A cysteine set in a beta strand marks this site on the target, an Rv3235 family protein from Nonomuraea; the sequence shown may be just one domain of it. Valines and alanines lie nearby, along with many charged side chains. The binder is a helical minibinder of 70 residues.

Target sequence: MPSHDTHGSLALTSHPLVWGAPGAPPDERRLRQLGQALAEVLAGRRPPETLVDRLTDRAYRELVRAGRMIDTPRPPFVGVPHVKEPRDGAIEMCLLVHCGDRSRVLAVRLERRGVQWLCTDFETA

Starting binder: MITAEEALEMVDKMEKEVSEKGQKQLYPLVRLSRKRIKRLKELGIDPEAIEQIIEDLEDTFEEFKEIVEQ

Here is the predicted structure of the unmutated complex.
């Protein structure tokens, strides 16, 4: 059995870090945490490697290649995600990303891949 | 049953509507869907998968239109 995406022994949780039972869709708090982390990477304030286990290989390569897409003098801060489940096994969300006096939209798609939910695509404007 | 080319035309129409209505915040949804269709076309995916993407986009677009029009 290939290793799955759980952390070894995390003292703070009984499940993989942010996601609950295997295969279960992430709740709003976890989705917001993912959106915040993505925004931080895109603003050049978080290493993309901290998210390697949360994206598909293709999406991760795109994140690394994207570099600093959000030019902001302050740390980005995301709002409550607006979430849609267009079908079983897919989540699409939009978050406002507050960048000082400007806001942007971050669009994210996640898909269930085995027992995990992984970001497969993201876009910002 | 639609082709990838027809689906890209539908996405282009949605993008034009977004632009004409000044709804810039919806551009990421359109771009996300276009990327998915192009990827499936490169892989030779059948029309059912392409049609599913369009249905998902339309559902998601309707959901978020209300949010960003505020």
């Amino acid at each position: 059995m290939p290793s799955h995406d759980t952390h070894g022994s995390l003292a703070l949780t009984s499940h993989p870090l942010v996601w609950g039972a295997p295969g279960a869709p992430p709740d709003e708090r976890r989705l917001r945490q993912l959106g915040q982390a993505l925004a931080e990477v895109l603003a050049g304030r978080r290493p993309p490697e901290t998210l390697v286990d949360r994206l598909t290989d293709r999406a991760y390569r795109e994140l690394v290649r994207a570099g600093r897409m959000i030019d902001t003098p302050r740390p980005p801060f995301v709002g409550v995600p607006h979430v849609k489940e267009p079908r079983d096994g897919a989540i699409e969300m939009c978050l406002l990303v507050h960048c000082g006096d400007r806001s942007r939209v971050l669009a994210v798609r996640l898909e269930r891949r085995g027992v995990q939910w992984l970001c497969t695509d993201f876009e910002t404007a | 049953m639609i082709t990838a080319e027809e689906a890209l035309e539908m996405v282009d129409k949605m993008e034009k509507e977004v632009s004409e209505k000044g709804q810039k915040q919806l551009y990421p949804l359109v771009r996300l869907s276009r990327k998915r269709i192009k990827r499936l076309k490169e892989l030779g995916i059948d029309p059912e998968a392409i049609e599913q993407i369009i249905e998902d986009l339309e559902d998601t677009f309707e959901e978020f239109k209300e949010i960003v029009e505020q």

Every structure and binding outcome here comes from computation, and none from measurement. Each mutant is made from the template, meaning the best design so far, and compared with it. The binder initially meets the target with its second helix (around positions 24 to 39) and its third (around 49 to 67).

## Mutant 1

How would methionine in place of Lys35 change the binder's engagement with the target?

Prediction: It weakens engagement. Lys35 forms salt bridges with the target's Glu62 and Glu123, which uncharged methionine cannot do. The mutant has no reliable pose to inspect, but this acidic spot probably needs a positive partner. The template stays.

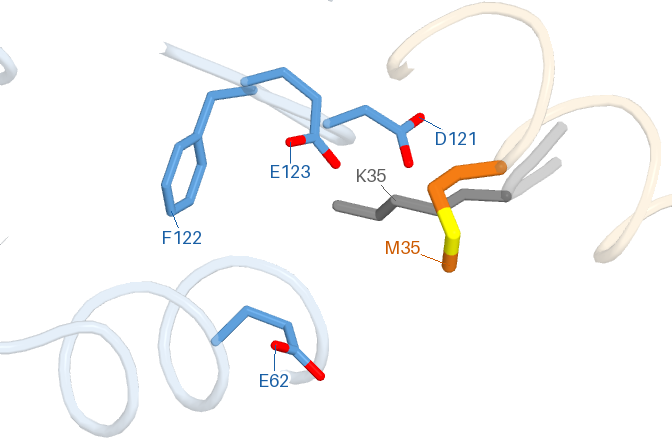
Methionine in place of Lys35 near Glu62 and Glu123, with the old side chain gray, the new one orange and target residues blue. Dashes in these pictures mark polar contacts in a single prediction; the text follows the consensus of the predictions, so the two can differ.

## Mutant 2

Does methionine in place of Phe64 hurt binding?

Prediction: No, it helps greatly. Phenylalanine rests against the target's His82 and Cys94. Methionine keeps both and also reaches Val105, perhaps because its flexible chain follows the sheet's surface more closely. The binder's Gln25 also gains a hydrogen bond to the target's Ser103. This mutant becomes the template.

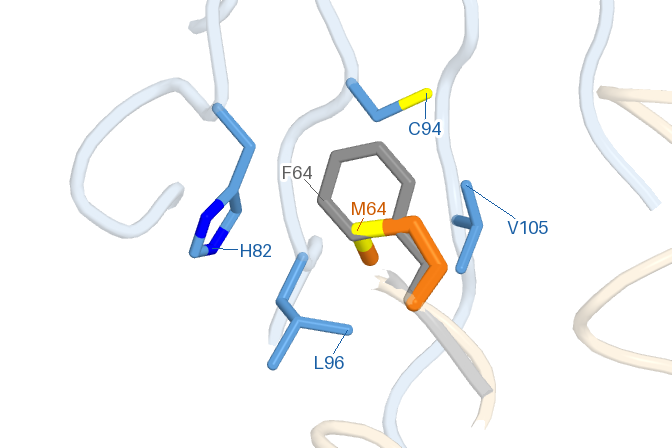
Methionine in place of Phe64, with target His82, Cys94 and Val105.

## Mutant 3

Could you let me know whether alanine in place of Pro28, with isoleucine in place of Asp59, is likely to hurt the interaction?

Prediction: No, it should help a great deal. Proline touches the target's Val105, Glu123, Thr124 and Ala125, whereas alanine keeps only Val105 and Thr124. Isoleucine gives up a salt bridge to the target's Lys84 and merely grazes it. These losses do not explain the gain. Alanine may suit the helix better, but the swaps are not tested separately. Both carry forward.

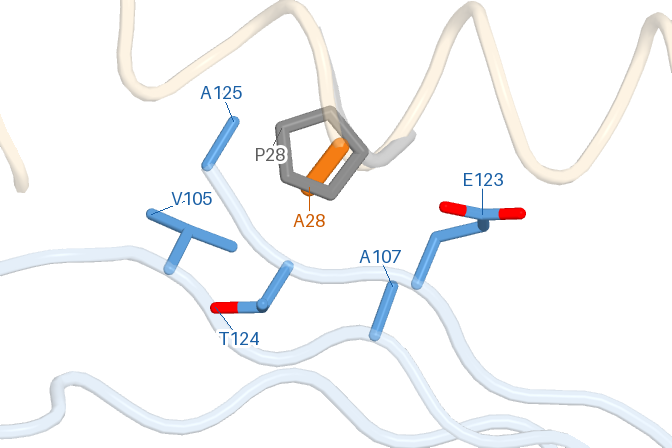
Alanine in place of Pro28, with target Val105, Glu123, Thr124 and Ala125.

## Mutant 4

Suppose the binder had leucine in place of Gln25, lysine in place of Leu32, isoleucine in place of Arg36 and arginine in place of Asp56. What would happen to binding?

Prediction: It would probably weaken sharply. The binder adopts a different pose. Position 25 loses its hydrogen bonds to the target's Ser103, and position 36 its salt bridge to Glu92. Lys32 leaves the leucine's seat on Ala107, Asp121 and Phe122, while Arg56 lands on Leu96 and Ser103. No single swap can be blamed, and none is kept.

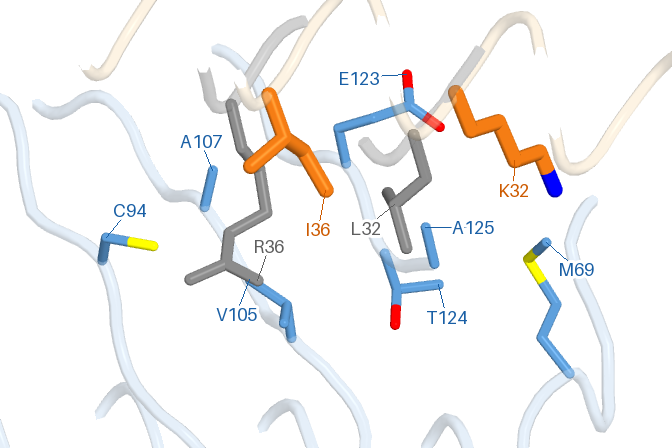
Isoleucine in place of Arg36 and lysine in place of Leu32, with target Met69, Val105, Ala107 and Glu123.

## Mutant 5

With glycine in place of Arg31 and arginine in place of Leu32, is the binder better, worse or the same as the template?

Prediction: Much worse. Glycine loses the hydrogen bond to the target's Thr124 backbone and most contact with Glu123, and it may loosen the helix. Arg32 leaves the target's Ala107 and pairs with Glu92, while the binder's Arg36 loses that same salt bridge. The new charge seems only to displace an existing one. The template stays.

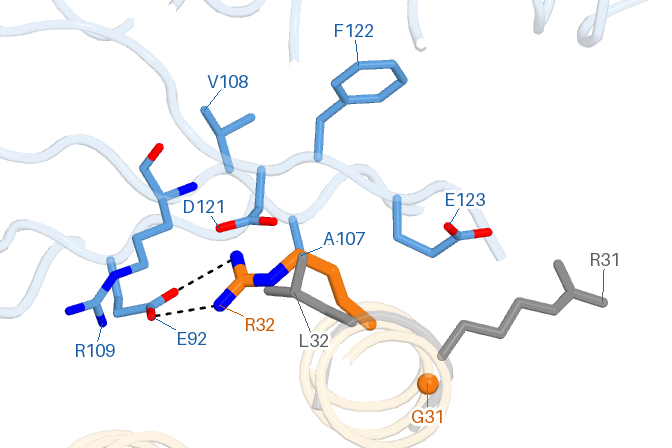
Arginine in place of Leu32 and glycine in place of Arg31, with target Glu92, Ala107 and Glu123.

## Mutant 6

How would engagement change with asparagine in place of Gln25, aspartate in place of Arg36, tyrosine in place of Gln52 and aspartate in place of Ile59?

Prediction: It weakens greatly. Asp36 gains a salt bridge to the target's Arg109 but faces the like charge of Glu92, formerly its position's partner. Asn25 keeps only the backbone hydrogen bond to Ser103, Tyr52 shifts from Arg87 to Pro86, and Asp59 hardly reaches Lys84. The charge reversal is a plausible but unproven cause. All are dropped.

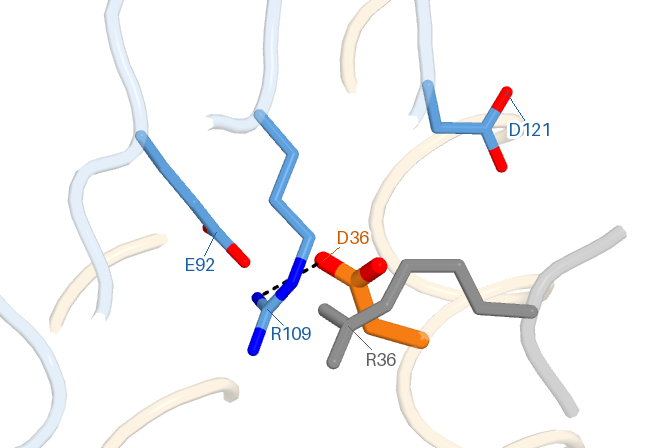
Aspartate in place of Arg36, with target Glu92, Arg109 and Asp121.

## Mutant 7

Do glutamine in place of Leu29, serine in place of Arg36 and asparagine in place of Asp56 hurt binding?

Prediction: Yes, badly. No dependable pose emerges. In the template, Leu29 brushes the target's Cys94 and Ala107, while Arg36 and Asp56 both lie near Glu92. Serine is too short and uncharged to replace the arginine's salt bridge, which may be part of the cost. The template stays.

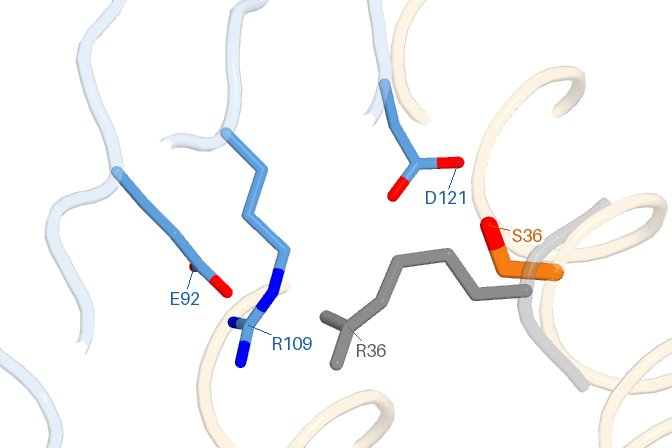
Serine in place of Arg36, laid onto the template's pose beside target Glu92, Arg109 and Asp121.

## Mutant 8

Are tryptophan in place of Tyr27, isoleucine in place of Leu29, glutamate in place of Arg39 and tyrosine in place of Met64 likely to hurt the interaction?

Prediction: Yes, probably severely. Trp27 loosens contact with the target's Ala125, though Ile29 settles against Cys94 and Tyr64 adds a hydrogen bond to that cysteine's backbone. Glu39 pairs with the target's Arg58 but turns a salt bridge with Asp121 into a like-charge encounter, which may outweigh the gains. None is kept.

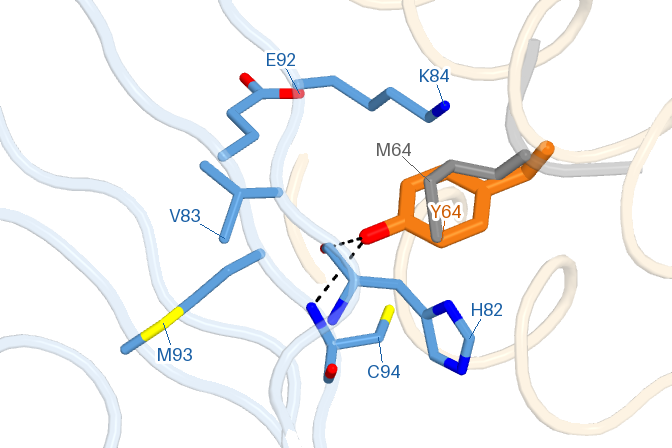
Tyrosine in place of Met64, with target His82 and Cys94.

## Mutant 9

Suppose arginine were introduced in place of Lys24, and lysine in place of Arg31. What would happen to binding?

Prediction: Probably little change. Both swaps preserve positive charge. Lys31 keeps the hydrogen bond to the target's Thr124 backbone and adds a salt bridge to Glu123. Arg24 trades a faint touch on Ala125 for hydrogen bonds to Ser103. The extra polar contacts bring no clear advantage, so the template stays.

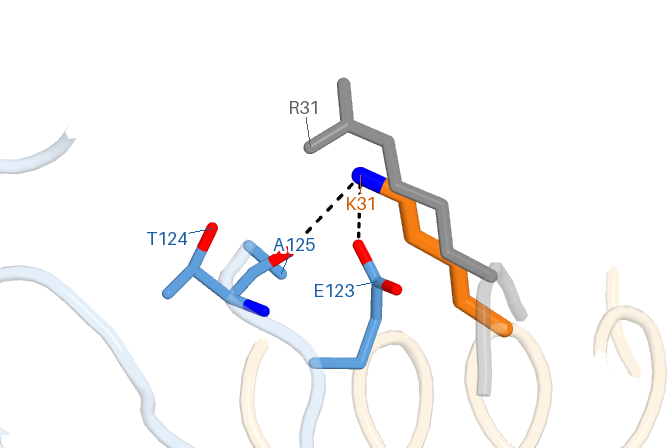
Lysine in place of Arg31, with target Glu123, Thr124 and Ala125.

## Mutant 10

Is the mutant with leucine in place of Arg39 better, worse or the same as the template?

Prediction: Much worse. Leucine still leans on the target's Arg58 and removes the repulsion there, but it cannot form the salt bridge to Asp121. That bridge apparently matters more than the nearby like charge. Arg39 stays.

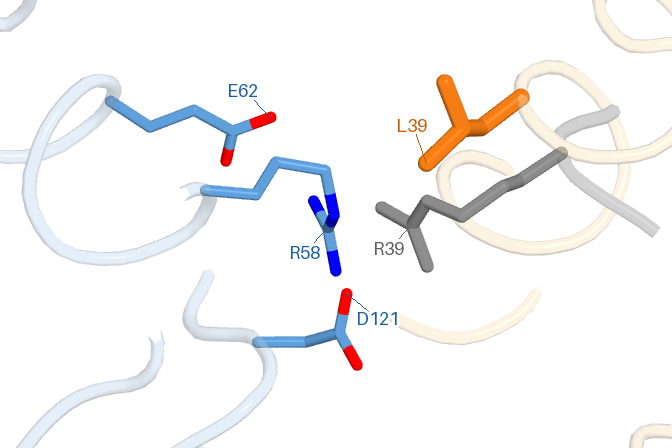
Leucine in place of Arg39, with target Arg58, Glu62 and Asp121.

## Mutant 11

How would tyrosine in place of Gln52 change engagement?

Prediction: It weakens engagement. Both side chains lie against Arg87 in a target loop, so the contacts leave the loss unexplained. The swap is dropped.

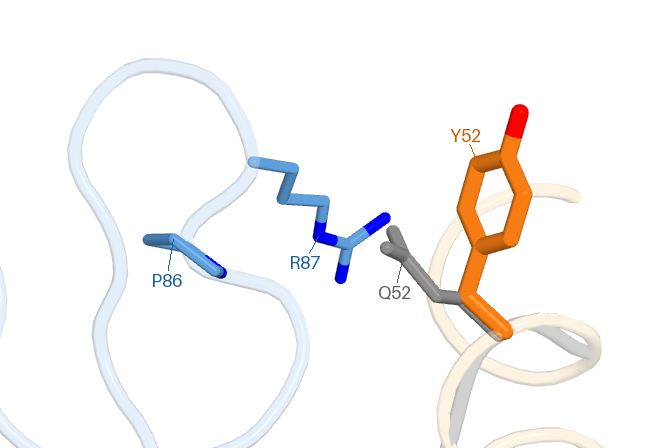
Tyrosine in place of Gln52, with target Pro86 and Arg87.

## Mutant 12

Do valine in place of Gln25, histidine in place of Arg31 and glutamate in place of Arg39 hurt binding?

Prediction: Yes, considerably. Val25 touches the target's Cys94 and Val105 but cannot keep the glutamine's hydrogen bonds to Ser103. His31 loses the bond to the Thr124 backbone. Glu39 again pairs with Arg58 at the expense of the Asp121 bridge, consistent with the cost of removing Arg39 alone. The template stays.

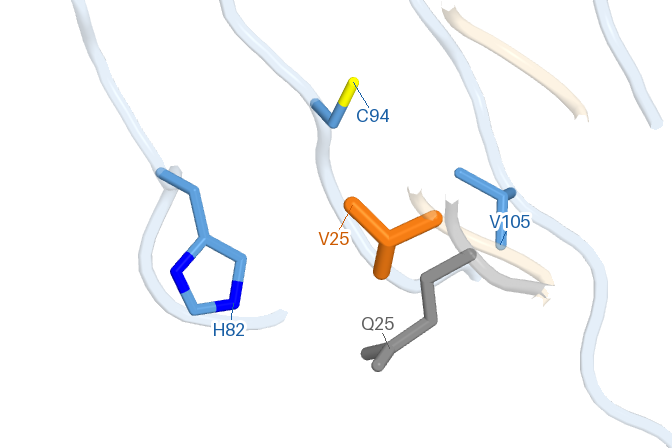
Valine in place of Gln25, with target His82, Cys94 and Val105.

## Mutant 13

Could you tell me whether serine in place of Ala49, valine in place of Gln52, asparagine in place of Asp56 and proline in place of Glu63 are likely to hurt the interaction?

Prediction: Yes, probably a great deal. Position 49 stays clear of the target, and Val52 moves from the target's Arg87 to Pro86. Asn56 turns repulsion from Glu92 into a hydrogen bond. Pro63 loses a salt bridge to Lys84 and, lacking a backbone NH, may disrupt the third helix. All are dropped.

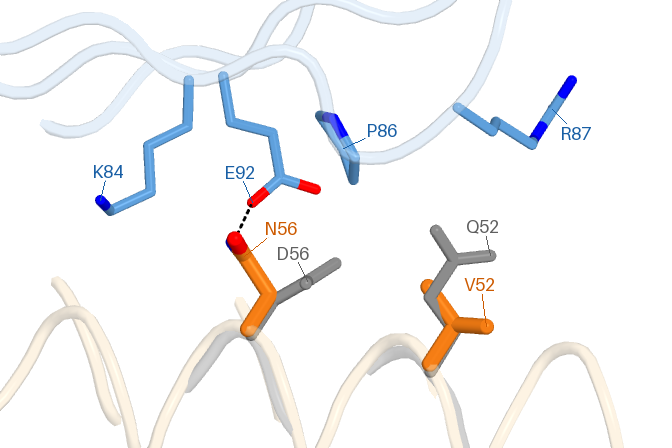
Asparagine in place of Asp56 and valine in place of Gln52, with target Pro86, Arg87 and Glu92.

## Mutant 14

Suppose the binder had phenylalanine in place of Tyr27, glutamine in place of Arg36, leucine in place of Gln52 and arginine in place of Glu63. What would happen to binding?

Prediction: It would probably fall steeply. The pose is too uncertain to read. The swaps remove the charges that pair with the target's Glu92 and Lys84, and Arg63 could repel that lysine. They also alter the side chains meeting Ala125 and Arg87, so the cause stays open. The template stays.

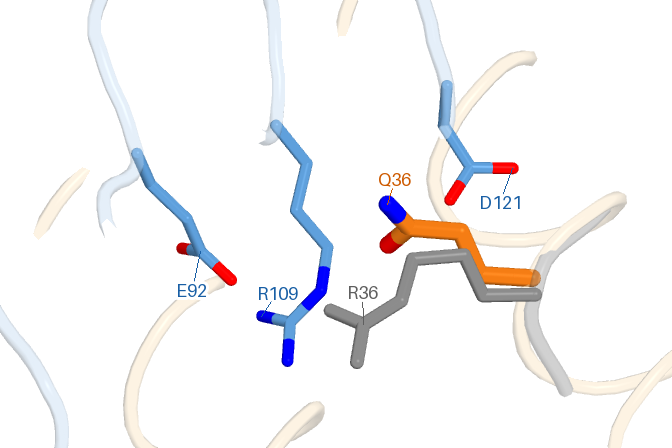
Glutamine in place of Arg36, laid onto the template's pose beside target Glu92, Arg109 and Asp121.

## Mutant 15

With proline in place of Gln25, leucine in place of Tyr27, methionine in place of Leu32 and glycine in place of Glu51, is the binder better, worse or the same?

Prediction: Better. Met32 keeps the leucine's contacts with the target's Ala107, Asp121, Phe122 and Glu123, and extends to Val108. Pro25 stays against Arg104 and Val105 without the Ser103 hydrogen bonds, so those appear dispensable. Leu27 only skims Ala125, and position 51 remains out of contact. Methionine's longer nonpolar reach may help, but the credit belongs to the group, which forms the new template.

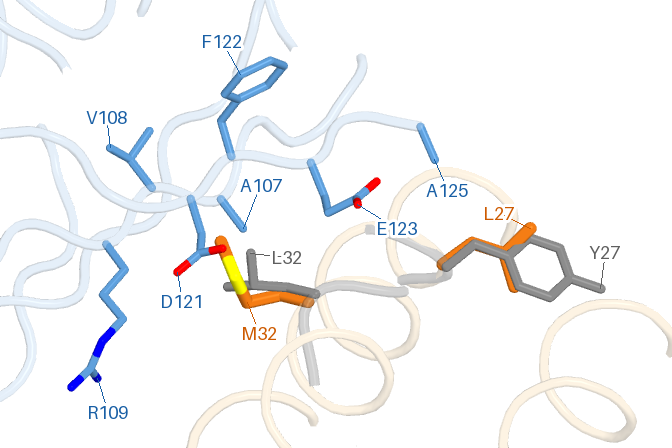
Methionine in place of Leu32 and leucine in place of Tyr27, with target Ala107, Val108, Phe122 and Ala125.

## Mutant 16

How would valine in place of Arg36, with aspartate in place of Arg39, change engagement?

Prediction: It weakens engagement greatly. Val36 touches the target's Glu92 and Arg109 but makes no salt bridge, and Asp39 sets a negative charge beside Asp121. Both acidic target residues lose their arginine partners, the likely reason for the drop. Neither swap is kept.

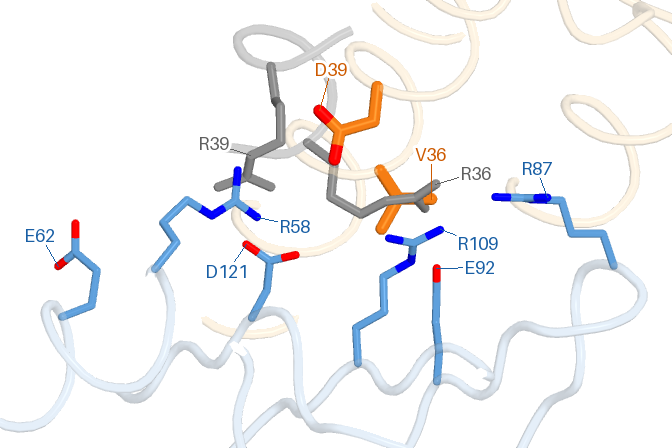
Valine in place of Arg36 and aspartate in place of Arg39, with target Glu92, Arg109 and Asp121.

## Mutant 17

Does leucine in place of Asp56 hurt binding?

Prediction: Yes, it does. In this template, Asp56 forms salt bridges with the target's Lys84 and Arg87. Leucine lies against His82, Lys84, Glu92, Met93 and Cys94 in a changed pose. That broader packing seems not to repay the lost charge pairing, and Asp56 stays.

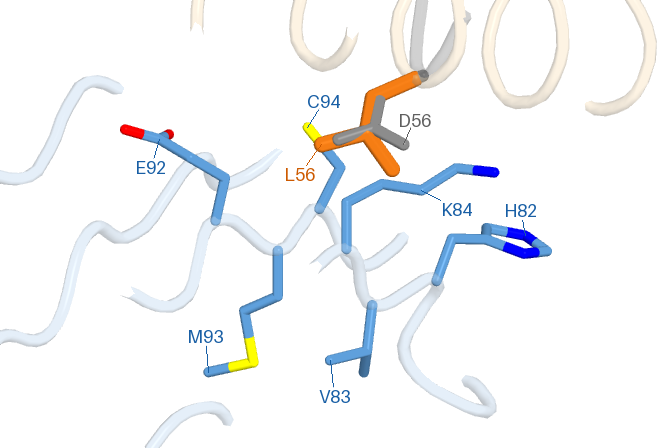
Leucine in place of Asp56, with target His82, Lys84, Glu92, Met93 and Cys94.

## Mutant 18

Are proline in place of Lys24, alanine in place of Glu63 and tryptophan in place of Met64 likely to hurt the interaction?

Prediction: No, they should help. Pro24 rests on the target's Val105 and removes a positive charge near Arg102. Ala63 touches Lys84, whereas the glutamate makes no lasting contact in this template. Trp64 leaves His82 and Val105 to cover Glu92, Met93 and Cys94, a stretch of strand that may suit its broad ring. Any of these could contribute, and all carry forward.

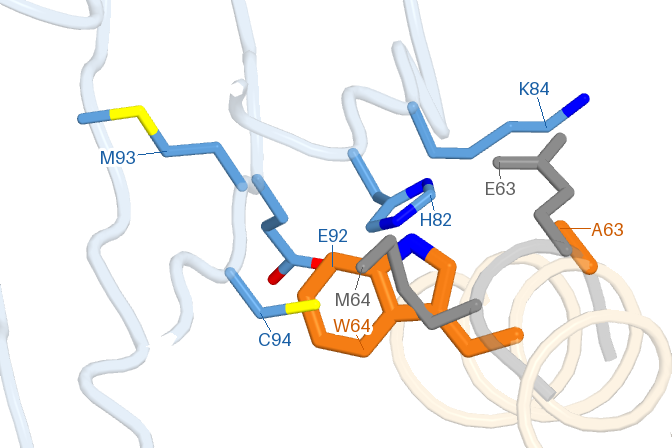
Tryptophan in place of Met64 and alanine in place of Glu63, with target Lys84, Glu92, Met93 and Cys94.

## Mutant 19

Suppose leucine were introduced in place of Ala63. What would happen to binding?

Prediction: It would probably weaken sharply. Leucine still touches the target's Lys84, but the binder's Ile59 loses Lys84 and its Ile67 loses His82. The larger side chain may prop the helix away from the sheet. Ala63 stays.

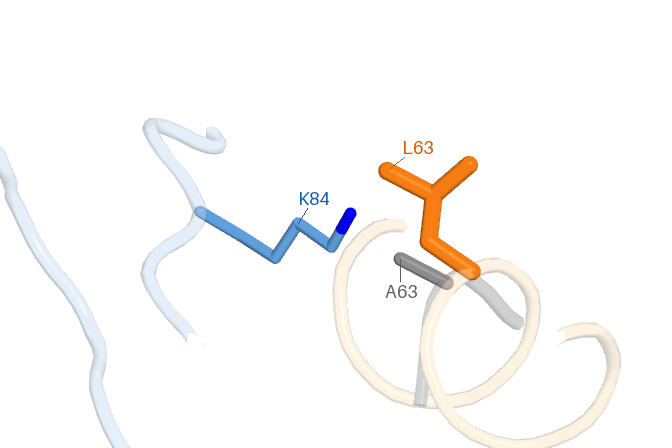
Leucine in place of Ala63, with target Lys84.

## The resulting binder

The best design is mutant 18, which combines the swaps of mutants 3, 15 and 18, with tryptophan superseding the methionine of mutant 2. It is predicted to bind far better than the start, with a confidently modelled interface.

Final binder: MITAEEALEMVDKMEKEVSEKGQPPLLALVRMSRKRIKRLKELGIDPEAIGQIIEDLEITFEAWKEIVEQ

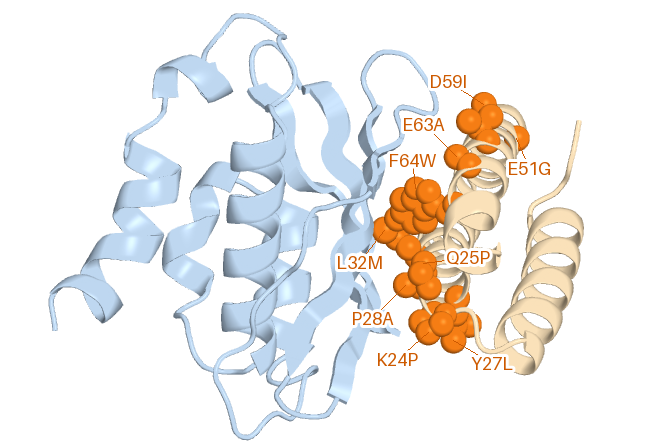
The whole final complex, with the target pale blue, the binder pale orange and side chains that differ from the start as orange spheres.

## What this target wants

On the binder's second helix, the predictions favor positive side chains facing the target's acidic residues: Lys35 for Glu123, Arg39 for Asp121, and Arg36 for Glu92 and Asp121. The evidence is direct for positions 35 and 39. Every mutant lacking Arg36 fares far worse, but each has other swaps too. Position 31 appears to accept arginine or lysine, both reaching the target's Thr124 backbone.

The predictions also favor nonpolar packing on the sheet. Leucine or methionine at 32 covers the target's Ala107 and Phe122, and methionine or tryptophan at 64 covers Cys94. Prolines at 24 and 25 meet the target's Val105, though they and Ala28 are supported only as parts of groups.

On the third helix, the favored residues are Gln52 and Asp56 beside the target's Arg87, with Ile59 and a small Ala63 against Lys84. The predictions argue against neutralizing or reversing the second helix's key charges, putting a charge at 32, or using tyrosine at 52 or leucine at 56 or 63. Added contacts are a poor guide when they cost an existing salt bridge or disturb the neighbors' packing.